The target is a pyrin domain-containing protein from Triplophysa, possibly just one domain of it: MMSCVEELLENSLNDLLKDEWTRFLWHLKKHNFSASKLENANVLETVDMMIDQCKKDGAVELTLTILRKMNKNHQAELLEEKVKSSTQL

The starting binder is a nanobody of 125 residues: QVQLVESGGGSVQAGGSLRLSCAASGRALGALRMAWFRQAPGKERENVAVISLISGSTYYAESVKGRFTISRDNAKNTVYLQMNSLKPEDTAVYYCAALLEVRGPRPTEEDYDYWGQGTQVTVSS

Folding the sequences together gives this model.
Amino acid sequence: MMSCVEELLENSLNDLLKDEWTRFLWHLKKHNFSASKLENANVLETVDMMIDQCKKDGAVELTLTILRKMNKNHQAELLEEKVKSSTQL
Amino acid sequence: QVQLVESGGGSVQAGGSLRLSCAASGRALGALRMAWFRQAPGKERENVAVISLISGSTYYAESVKGRFTISRDNAKNTVYLQMNSLKPEDTAVYYCAALLEVRGPRPTEEDYDYWGQGTQVTVSS
Repeated sequence: MMSCVEELLENSLNDLLKDEWTRFLWHLKKHNFSASKLENANVLETVDMMIDQCKKDGAVELTLTILRKMNKNHQAELLEEKVKSSTQL
Repeated sequence: QVQLVESGGGSVQAGGSLRLSCAASGRALGALRMAWFRQAPGKERENVAVISLISGSTYYAESVKGRFTISRDNAKNTVYLQMNSLKPEDTAVYYCAALLEVRGPRPTEEDYDYWGQGTQVTVSS
């Protein structure tokens, strides 16, 4: 079964602790996302916003960028591996 | 230190083909995207092709669609630009560039962190 990019991102971000999620959103605000829209969004809504603004490839790349800045390198590596295996035939 | 090295440029007659190579090393190995840009004399540098190193997705400038193909050899950490059906208008210095971090929803030329030295492509009539 191949997960779509939306599911891969949602699953990765749902693994963040509450304080880590808050820091992730803080980084998103630095990347020109609306603070008011982020304040009321759950993980899935946030993923939808990232894809709407960045397209699927950009949303993955932004998530990897932020996770690495947060020193969540193992989580970033896992997401990268899942995306590569689901998209590279 | 040099992170990207282009090769494969040269002179060719119109209708011909060339394959450019860009070998990545050092910090460029962590890139999220690689791209080819070109700059013709008296013109601004333009993006020609982009490849995501995560998904493998590709994007092309309209002027080269159907003629150019960007690809990657993961084992060699090398990105290629296959240029077919070359026209005199393709004459330019071609640059390889690597993007390590996304800084906004739509990456621009300024977001690319490493650049090669460029390789000359000359297409004669």

The site is largely helical. The binder's CDR1 lies against target E61 and L64, while CDR2 hydrogen-bonds to target D57 and reaches L64, E80, V83 and T87. CDR3 runs across target H31, Q53, C54, E61, L62, T65 and K69. Residues are numbered sequentially along each chain, without an antibody numbering scheme.

All structures and binding effects here are computed predictions, with no experimental measurements behind them. Each trial mutates the binder and is compared with the parent, the best design up to that point.

## Trial 1

Does R103N hurt the binder's binding?

Result: Yes, it is predicted to hurt. In the parent, CDR3's R103 makes a backbone hydrogen bond to target H31. Asparagine could offer the same backbone atoms, yet the variant cannot be placed reliably, which suggests that the side chain matters too. The parent stays.

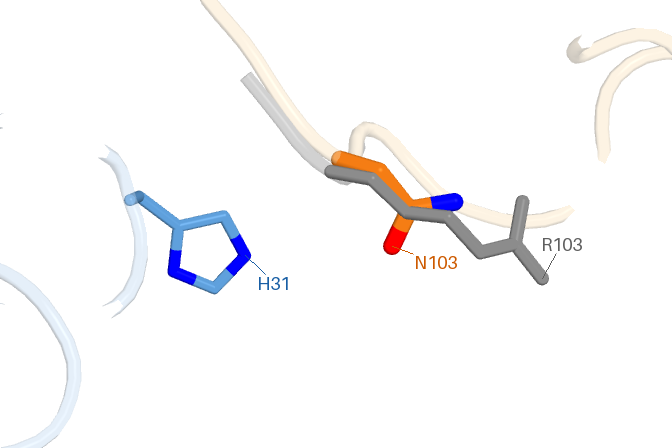
R103N near target H31, with the old side chain in gray, the new one in orange and target residues in blue. Dashes in these pictures mark polar contacts in a single prediction; the text goes by what most predictions agree on, which may be fewer bonds.

## Trial 2

Does I54S cost us anything in binding to the target?

Result: Yes, a large loss is predicted. CDR2's I54 rests against target L64, E80 and V83, and with serine no dependable binding position emerges. A small polar side chain probably leaves this largely hydrophobic patch unfilled. I54 is kept.

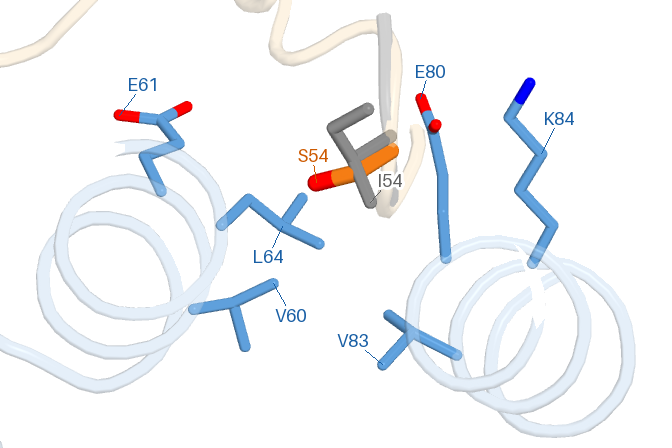
I54S among target V60, E61, L64, E80, V83 and K84.

## Trial 3

What is the expected binding outcome of S55L + V102I relative to the parent?

Result: Likely comparable. In CDR2, S55 hydrogen-bonds to target D57 and, through a backbone bond, T87. Leucine trades these for packing against target K56, D57, V60 and V83. In CDR3, I102 keeps valine's contacts with target E61, L62 and T65 and adds a backbone hydrogen bond to H31. Gains and losses may cancel, and neither mutation is carried forward.

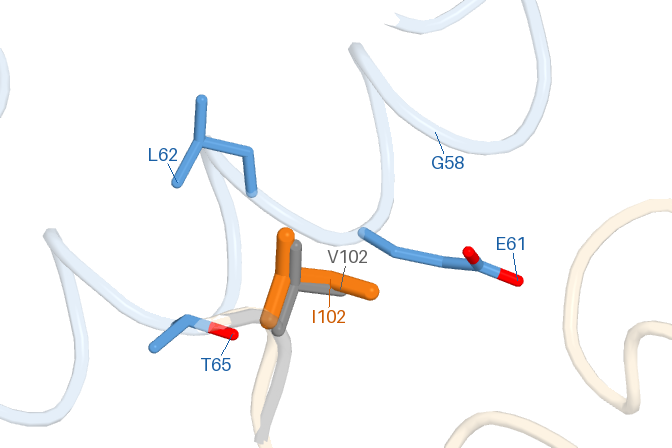
V102I beside target G58, E61, L62 and T65.

## Trial 4

Does G104N weaken or strengthen binding to the target?

Result: Neither; predicted binding is steady. CDR3's G104 only grazes target H31, whereas asparagine hydrogen-bonds to target N32. Such a bond may merely replace bonds to water, which would explain the lack of benefit. The parent stays.

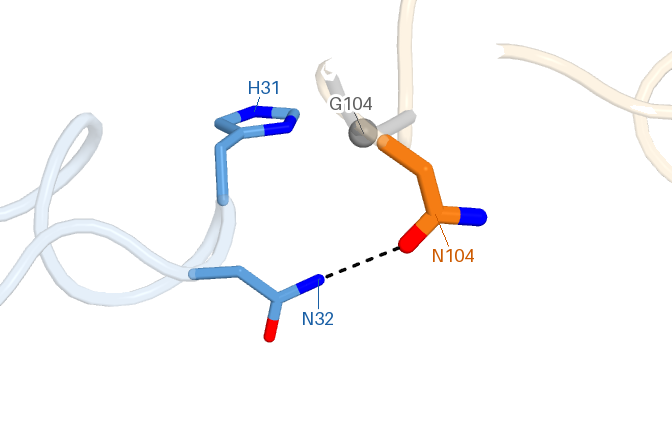
G104N near target H31 and N32.

## Trial 5

Does L32H + E101D hurt binding?

Result: Yes, badly, according to the prediction. CDR1's L32 lies against target E61 and L64, and CDR3's E101 touches target T65 and forms a salt bridge with K69. The variant has no trustworthy placement. Histidine is more polar than leucine, and aspartate has less reach than glutamate, so either could be responsible. Both are dropped.

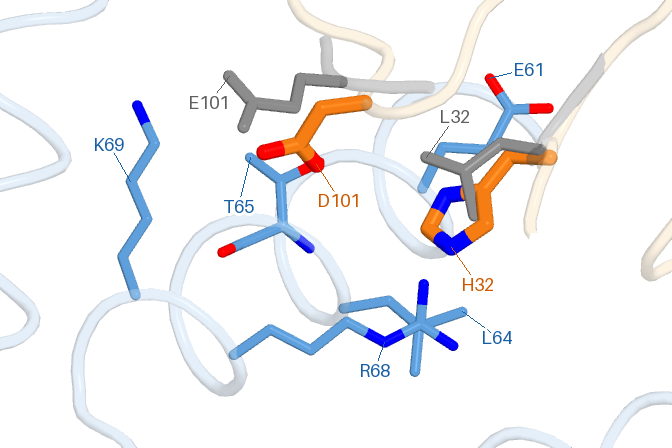
L32H + E101D laid onto the parent's pose, with target E61, L64, T65, R68 and K69.

## Trial 6

Does Y59H + E101S cost us any binding?

Result: Yes, binding is predicted to fall. CDR2's Y59 hydrogen-bonds to target D57, which the shorter histidine may not reach. Serine at binder position 101 removes the charge that pairs with target K69. The variant's position on the target is uncertain, and the two effects cannot be separated. The parent stays.

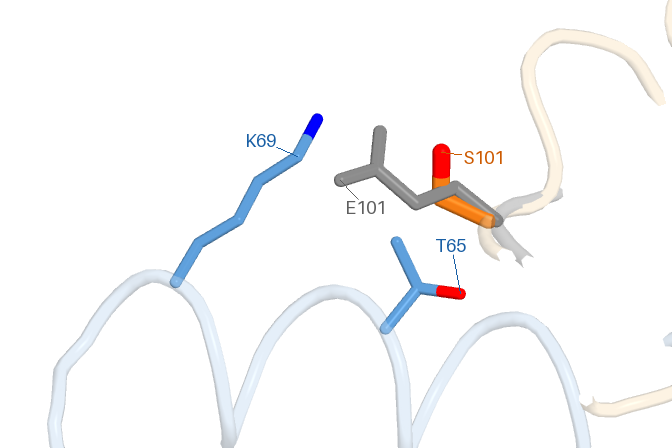
E101S near target T65 and K69.

## Trial 7

How is S52T + R103Y expected to bind relative to the parent?

Result: Likely much improved. CDR2's position 52 only brushes target D57 and E61, as either serine or threonine. Binder Y103 replaces arginine's backbone hydrogen bond with packing against target H31 and T65. Elsewhere, binder G30 gains a backbone hydrogen bond to target R68, and binder I54 reaches target K84.

The broad aromatic ring is a plausible source of the gain, though this trial does not isolate it. Both mutations enter the new parent.

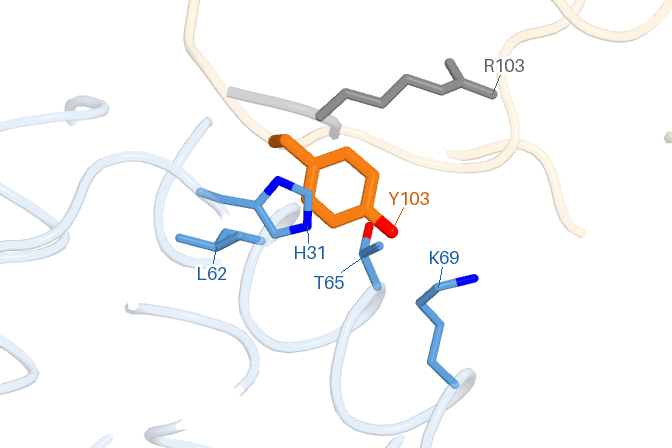
R103Y among target H31, L62, T65 and K69.

## Trial 8

Does V102Y weaken or strengthen binding?

Result: It weakens predicted binding. Binder V102 touches target E61 and makes a backbone hydrogen bond to T65. Tyrosine keeps both and adds target C54, G58 and L62. However, binder Y103 loses its packing with target H31 and T65, and binder P105 leaves target C54. The bulky ring appears to gain contacts at its neighbours' expense. V102 is kept.

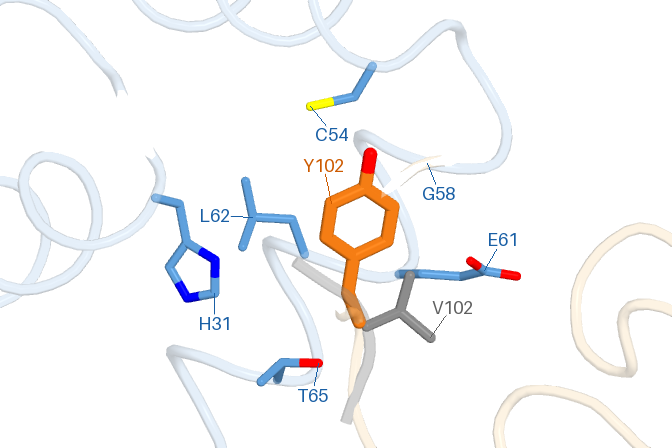
V102Y among target H31, C54, G58, E61, L62 and T65.

## Trial 9

Does G30K + S55R hurt binding?

Result: No, it is predicted to help. In CDR1, K30 keeps glycine's backbone hydrogen bond to target R68. In CDR2, R55 replaces serine's hydrogen bond to target D57 with a salt bridge and lies against target V5, K56, D57 and V83. Binder I54 also gains target V60.

Arginine's long stem and charged tip seem suited to a hydrophobic surface beside an acid, though lysine may contribute as well. Both mutations enter the new parent.

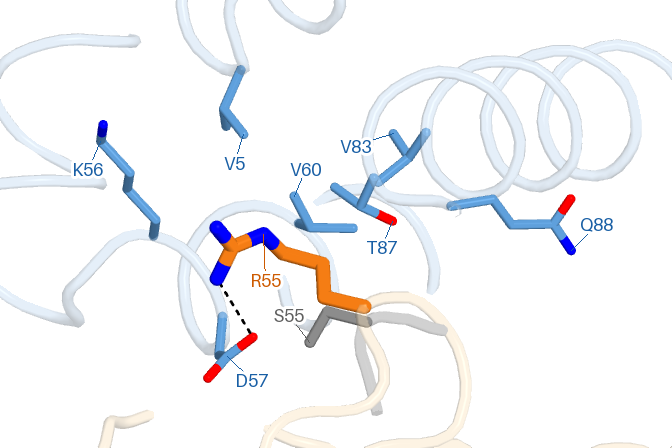
S55R among target V5, K56, D57, V60, V83, T87 and Q88.

## Trial 10

Does I54M + P105A cost us anything at the interface?

Result: Yes, much of the predicted binding is lost. Binder I54 now nestles among target V60, L64, E80, V83 and K84, and binder P105 touches target C54. The variant finds no convincing fit. Methionine is hydrophobic but lacks isoleucine's branched shape, while alanine may loosen a loop that proline stiffens. Either could matter, and both are dropped.

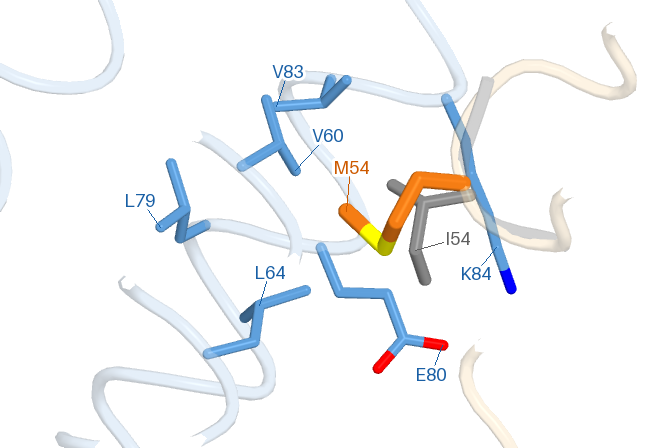
I54M laid onto the parent's pose, with target V60, L64, L79, E80, V83 and K84.

## Trial 11

What binding outcome is expected for Y103L relative to the parent?

Result: Likely much impaired. Binder Y103 sits against target H31 and T65, and with leucine the complex cannot be modelled reliably. This single mutation suggests that hydrophobicity alone is not enough here, and that tyrosine's flat ring, reach or hydroxyl matters. Y103 is kept.

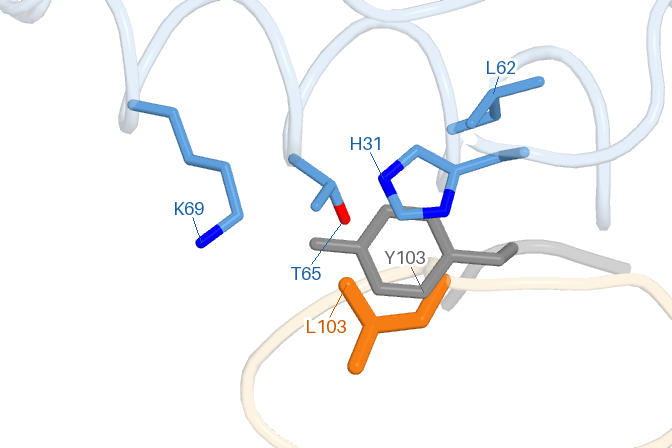
Y103L laid onto the parent's pose, with target H31, L62, T65 and K69.

## Trial 12

Does S57T + Y103V weaken or strengthen binding?

Result: It is predicted to weaken it. CDR2's T57 preserves serine's hydrogen bond to target D57. Binder V103 touches target H31 and makes a backbone hydrogen bond to it, but gives up T65.

Binder T52 gains a hydrogen bond to target D57, while binder K30, L32 and Y59 lose their links to target R68, L64 and D57, respectively. Losing the ring may unsettle the wider interface, though S57T could share the blame. The parent stays.

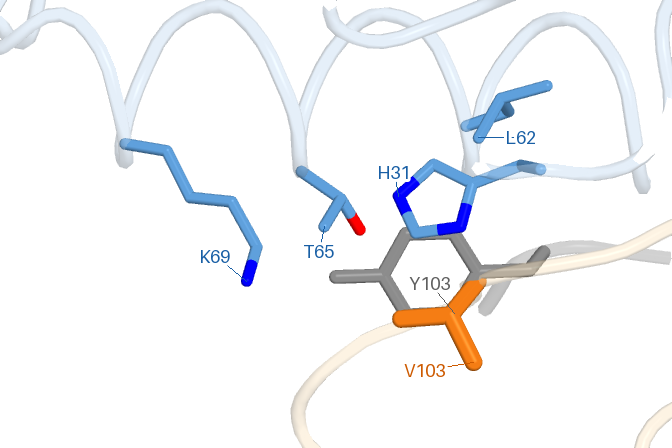
Y103V among target H31, L62, T65 and K69.

## Trial 13

Does E101H + P105V hurt binding?

Result: Yes, the prediction is for weaker binding. Binder H101 still touches target T65 but lacks glutamate's salt bridge to K69. Binder V105 loses proline's contact with target C54 and forms no lasting replacement. Binder Y103 picks up target K69, apparently too little to compensate. Both mutations are dropped.

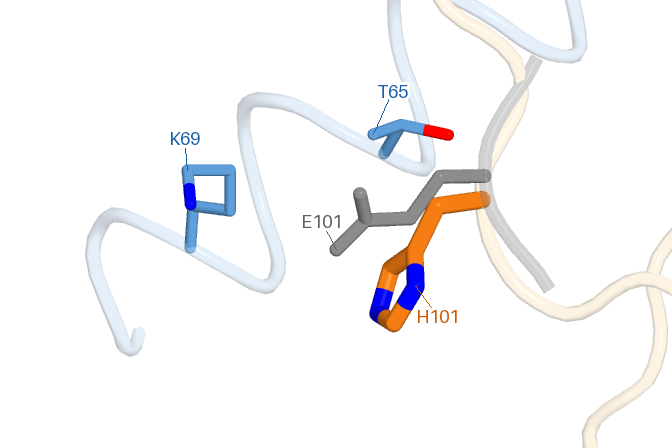
E101H near target T65 and K69.

## Trial 14

Does K30R + T52R cost us any binding?

Result: Yes, the predicted cost is large. Binder R30 keeps the backbone hydrogen bond to target R68. Binder R52 retains threonine's contact with target D57 and adds a salt bridge to E61. Meanwhile, binder R55 loses target V5 and K56, and binder Y59 loses its hydrogen bond to target D57. A long side chain at 52 may crowd CDR2, although it is not tested alone. The parent stays.

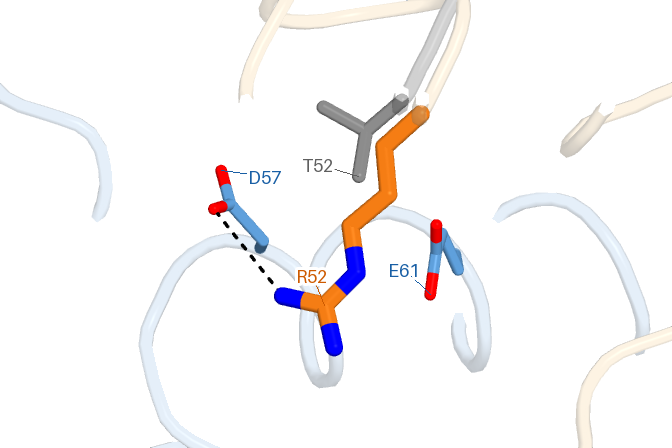
T52R beside target D57 and E61.

## Trial 15

How is R55F + Y103V expected to compare with the parent?

Result: Binding is likely much impaired. Binder F55 covers arginine's surface and adds target V60 and T87, but cannot form the salt bridge to D57. Binder V103 again holds target H31 without T65. Binder T52 gains a hydrogen bond to target D57, while binder K30, L32 and I54 lose target R68, L64 and V60, respectively.

The drop exceeds that of S57T + Y103V, suggesting that extra packing at binder position 55 does not replace the charge. Both mutations are dropped.

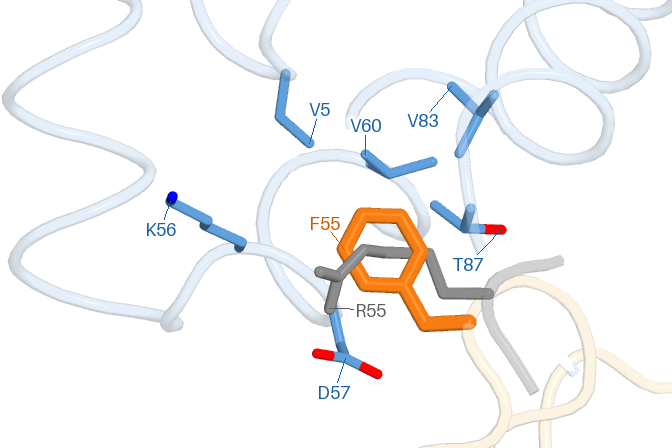
R55F among target V5, K56, D57, V60, V83 and T87.

## Trial 16

Does Y59G weaken or strengthen binding?

Result: It greatly weakens predicted binding. Binder Y59 hydrogen-bonds to target D57, whereas glycine keeps no stable contact with the target. The binder shifts, its L32 leaving target L64 and its R55 leaving target V5. Tyrosine probably helps set the binder's orientation through its hydroxyl, its bulk or both. Y59 is kept.

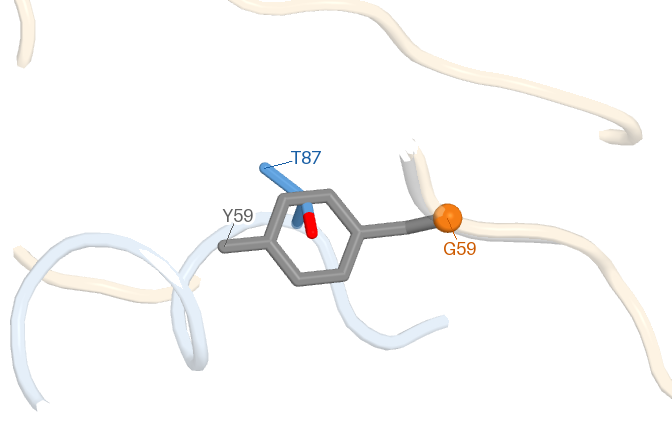
Y59G with the old binder laid onto the new pose, showing target T87.

## Trial 17

Does R33K + I54D hurt binding?

Result: Yes, severely in the prediction. CDR1's R33 lies against target E61 and forms a salt bridge with it. Lysine keeps the charge but changes its geometry. Aspartate at binder position 54 would bring a negative charge into the hydrophobic patch, close to target E80. That seems the likelier problem, but the variant has no reliable placement and lysine is not tested alone. The parent stays.

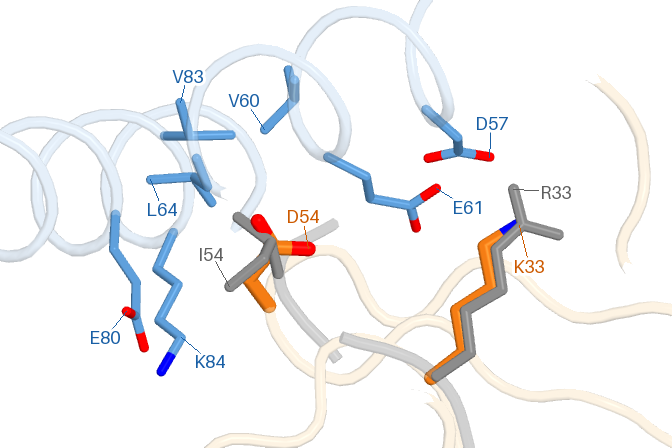
R33K + I54D laid onto the parent's pose, with target D57, V60, E61, L64, E80, V83 and K84.

## Trial 18

Does I54P + Y103D cost us anything in binding?

Result: Yes, a large loss is expected, and no credible binding arrangement emerges. Proline restricts CDR2's backbone and probably cannot fill isoleucine's place by target V60, L64 and V83. Aspartate removes the ring that meets target H31 and T65. Either change might be enough, and both are dropped.

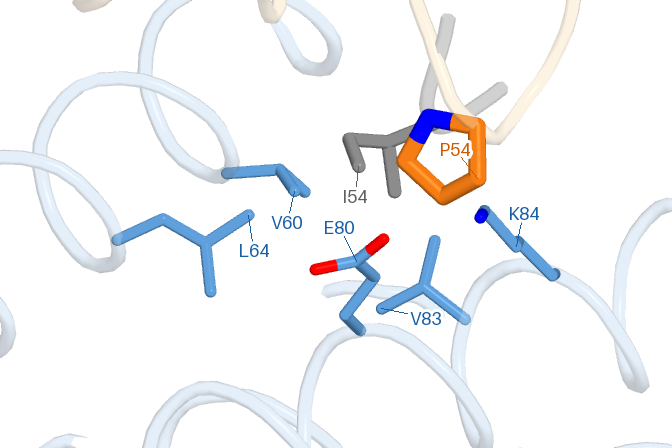
I54P laid onto the parent's pose, with target V60, L64, E80, V83 and K84.

## Trial 19

What is the expected binding outcome of R106Y relative to the parent?

Result: Likely improved. CDR3's R106 has no persistent contact with the target, and tyrosine only skims target K55. Binder R55 also loses its contact with target K56. These contacts do not explain the gain, though removing a positive charge near a target lysine might help. R106Y is carried forward.

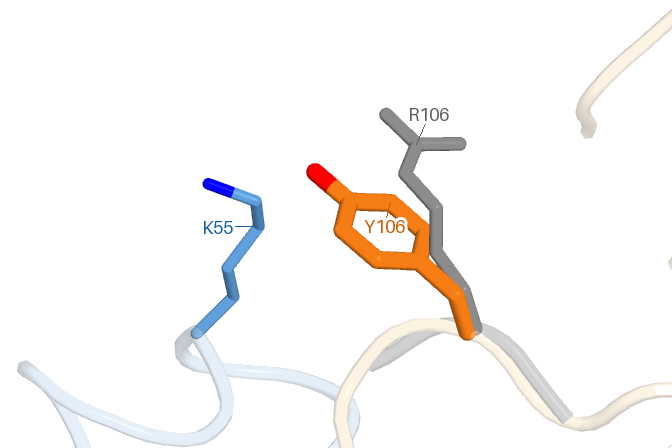
R106Y near target K55.

## The final design

The best design overall combines G30K + S52T + S55R + R103Y + R106Y. It has a confidently modelled interface and is predicted to bind far better than the start.

Its sequence is: QVQLVESGGGSVQAGGSLRLSCAASGRALKALRMAWFRQAPGKERENVAVITLIRGSTYYAESVKGRFTISRDNAKNTVYLQMNSLKPEDTAVYYCAALLEVYGPYPTEEDYDYWGQGTQVTVSS

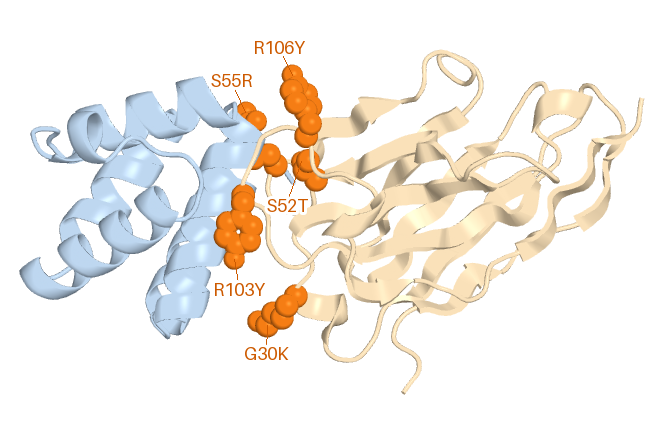
The whole final complex, with the target in pale blue, the binder in pale orange and the side chains that differ from the start as orange spheres.

## What this target wants

The predictions favor two packing anchors. Binder I54 supplies a branched hydrophobic side chain for the patch around target V60, L64 and V83, and binder Y103 lays an aromatic ring against target H31 and T65. Single mutations to serine at 54 or leucine at 103 each bring a large predicted loss.

Around these anchors, the predictions favor matched polar groups. Binder R55, S57 and Y59 converge on target D57, binder R33 pairs with target E61, and binder E101 pairs with target K69. Binder L32 covers target L64, and binder P105 meets target C54 and K55. Among these binder residues, only Y59 is tested alone, so the case for the others is less certain. At the edge of the site, tyrosine is favored over arginine at binder position 106.

The predictions argue against small or charged replacements for I54 and Y103, and against removing the Y59 side chain or the charge on E101. They also favor compact residues at binder position 102 and probably at 52, where larger side chains add contacts of their own while their neighbours lose theirs.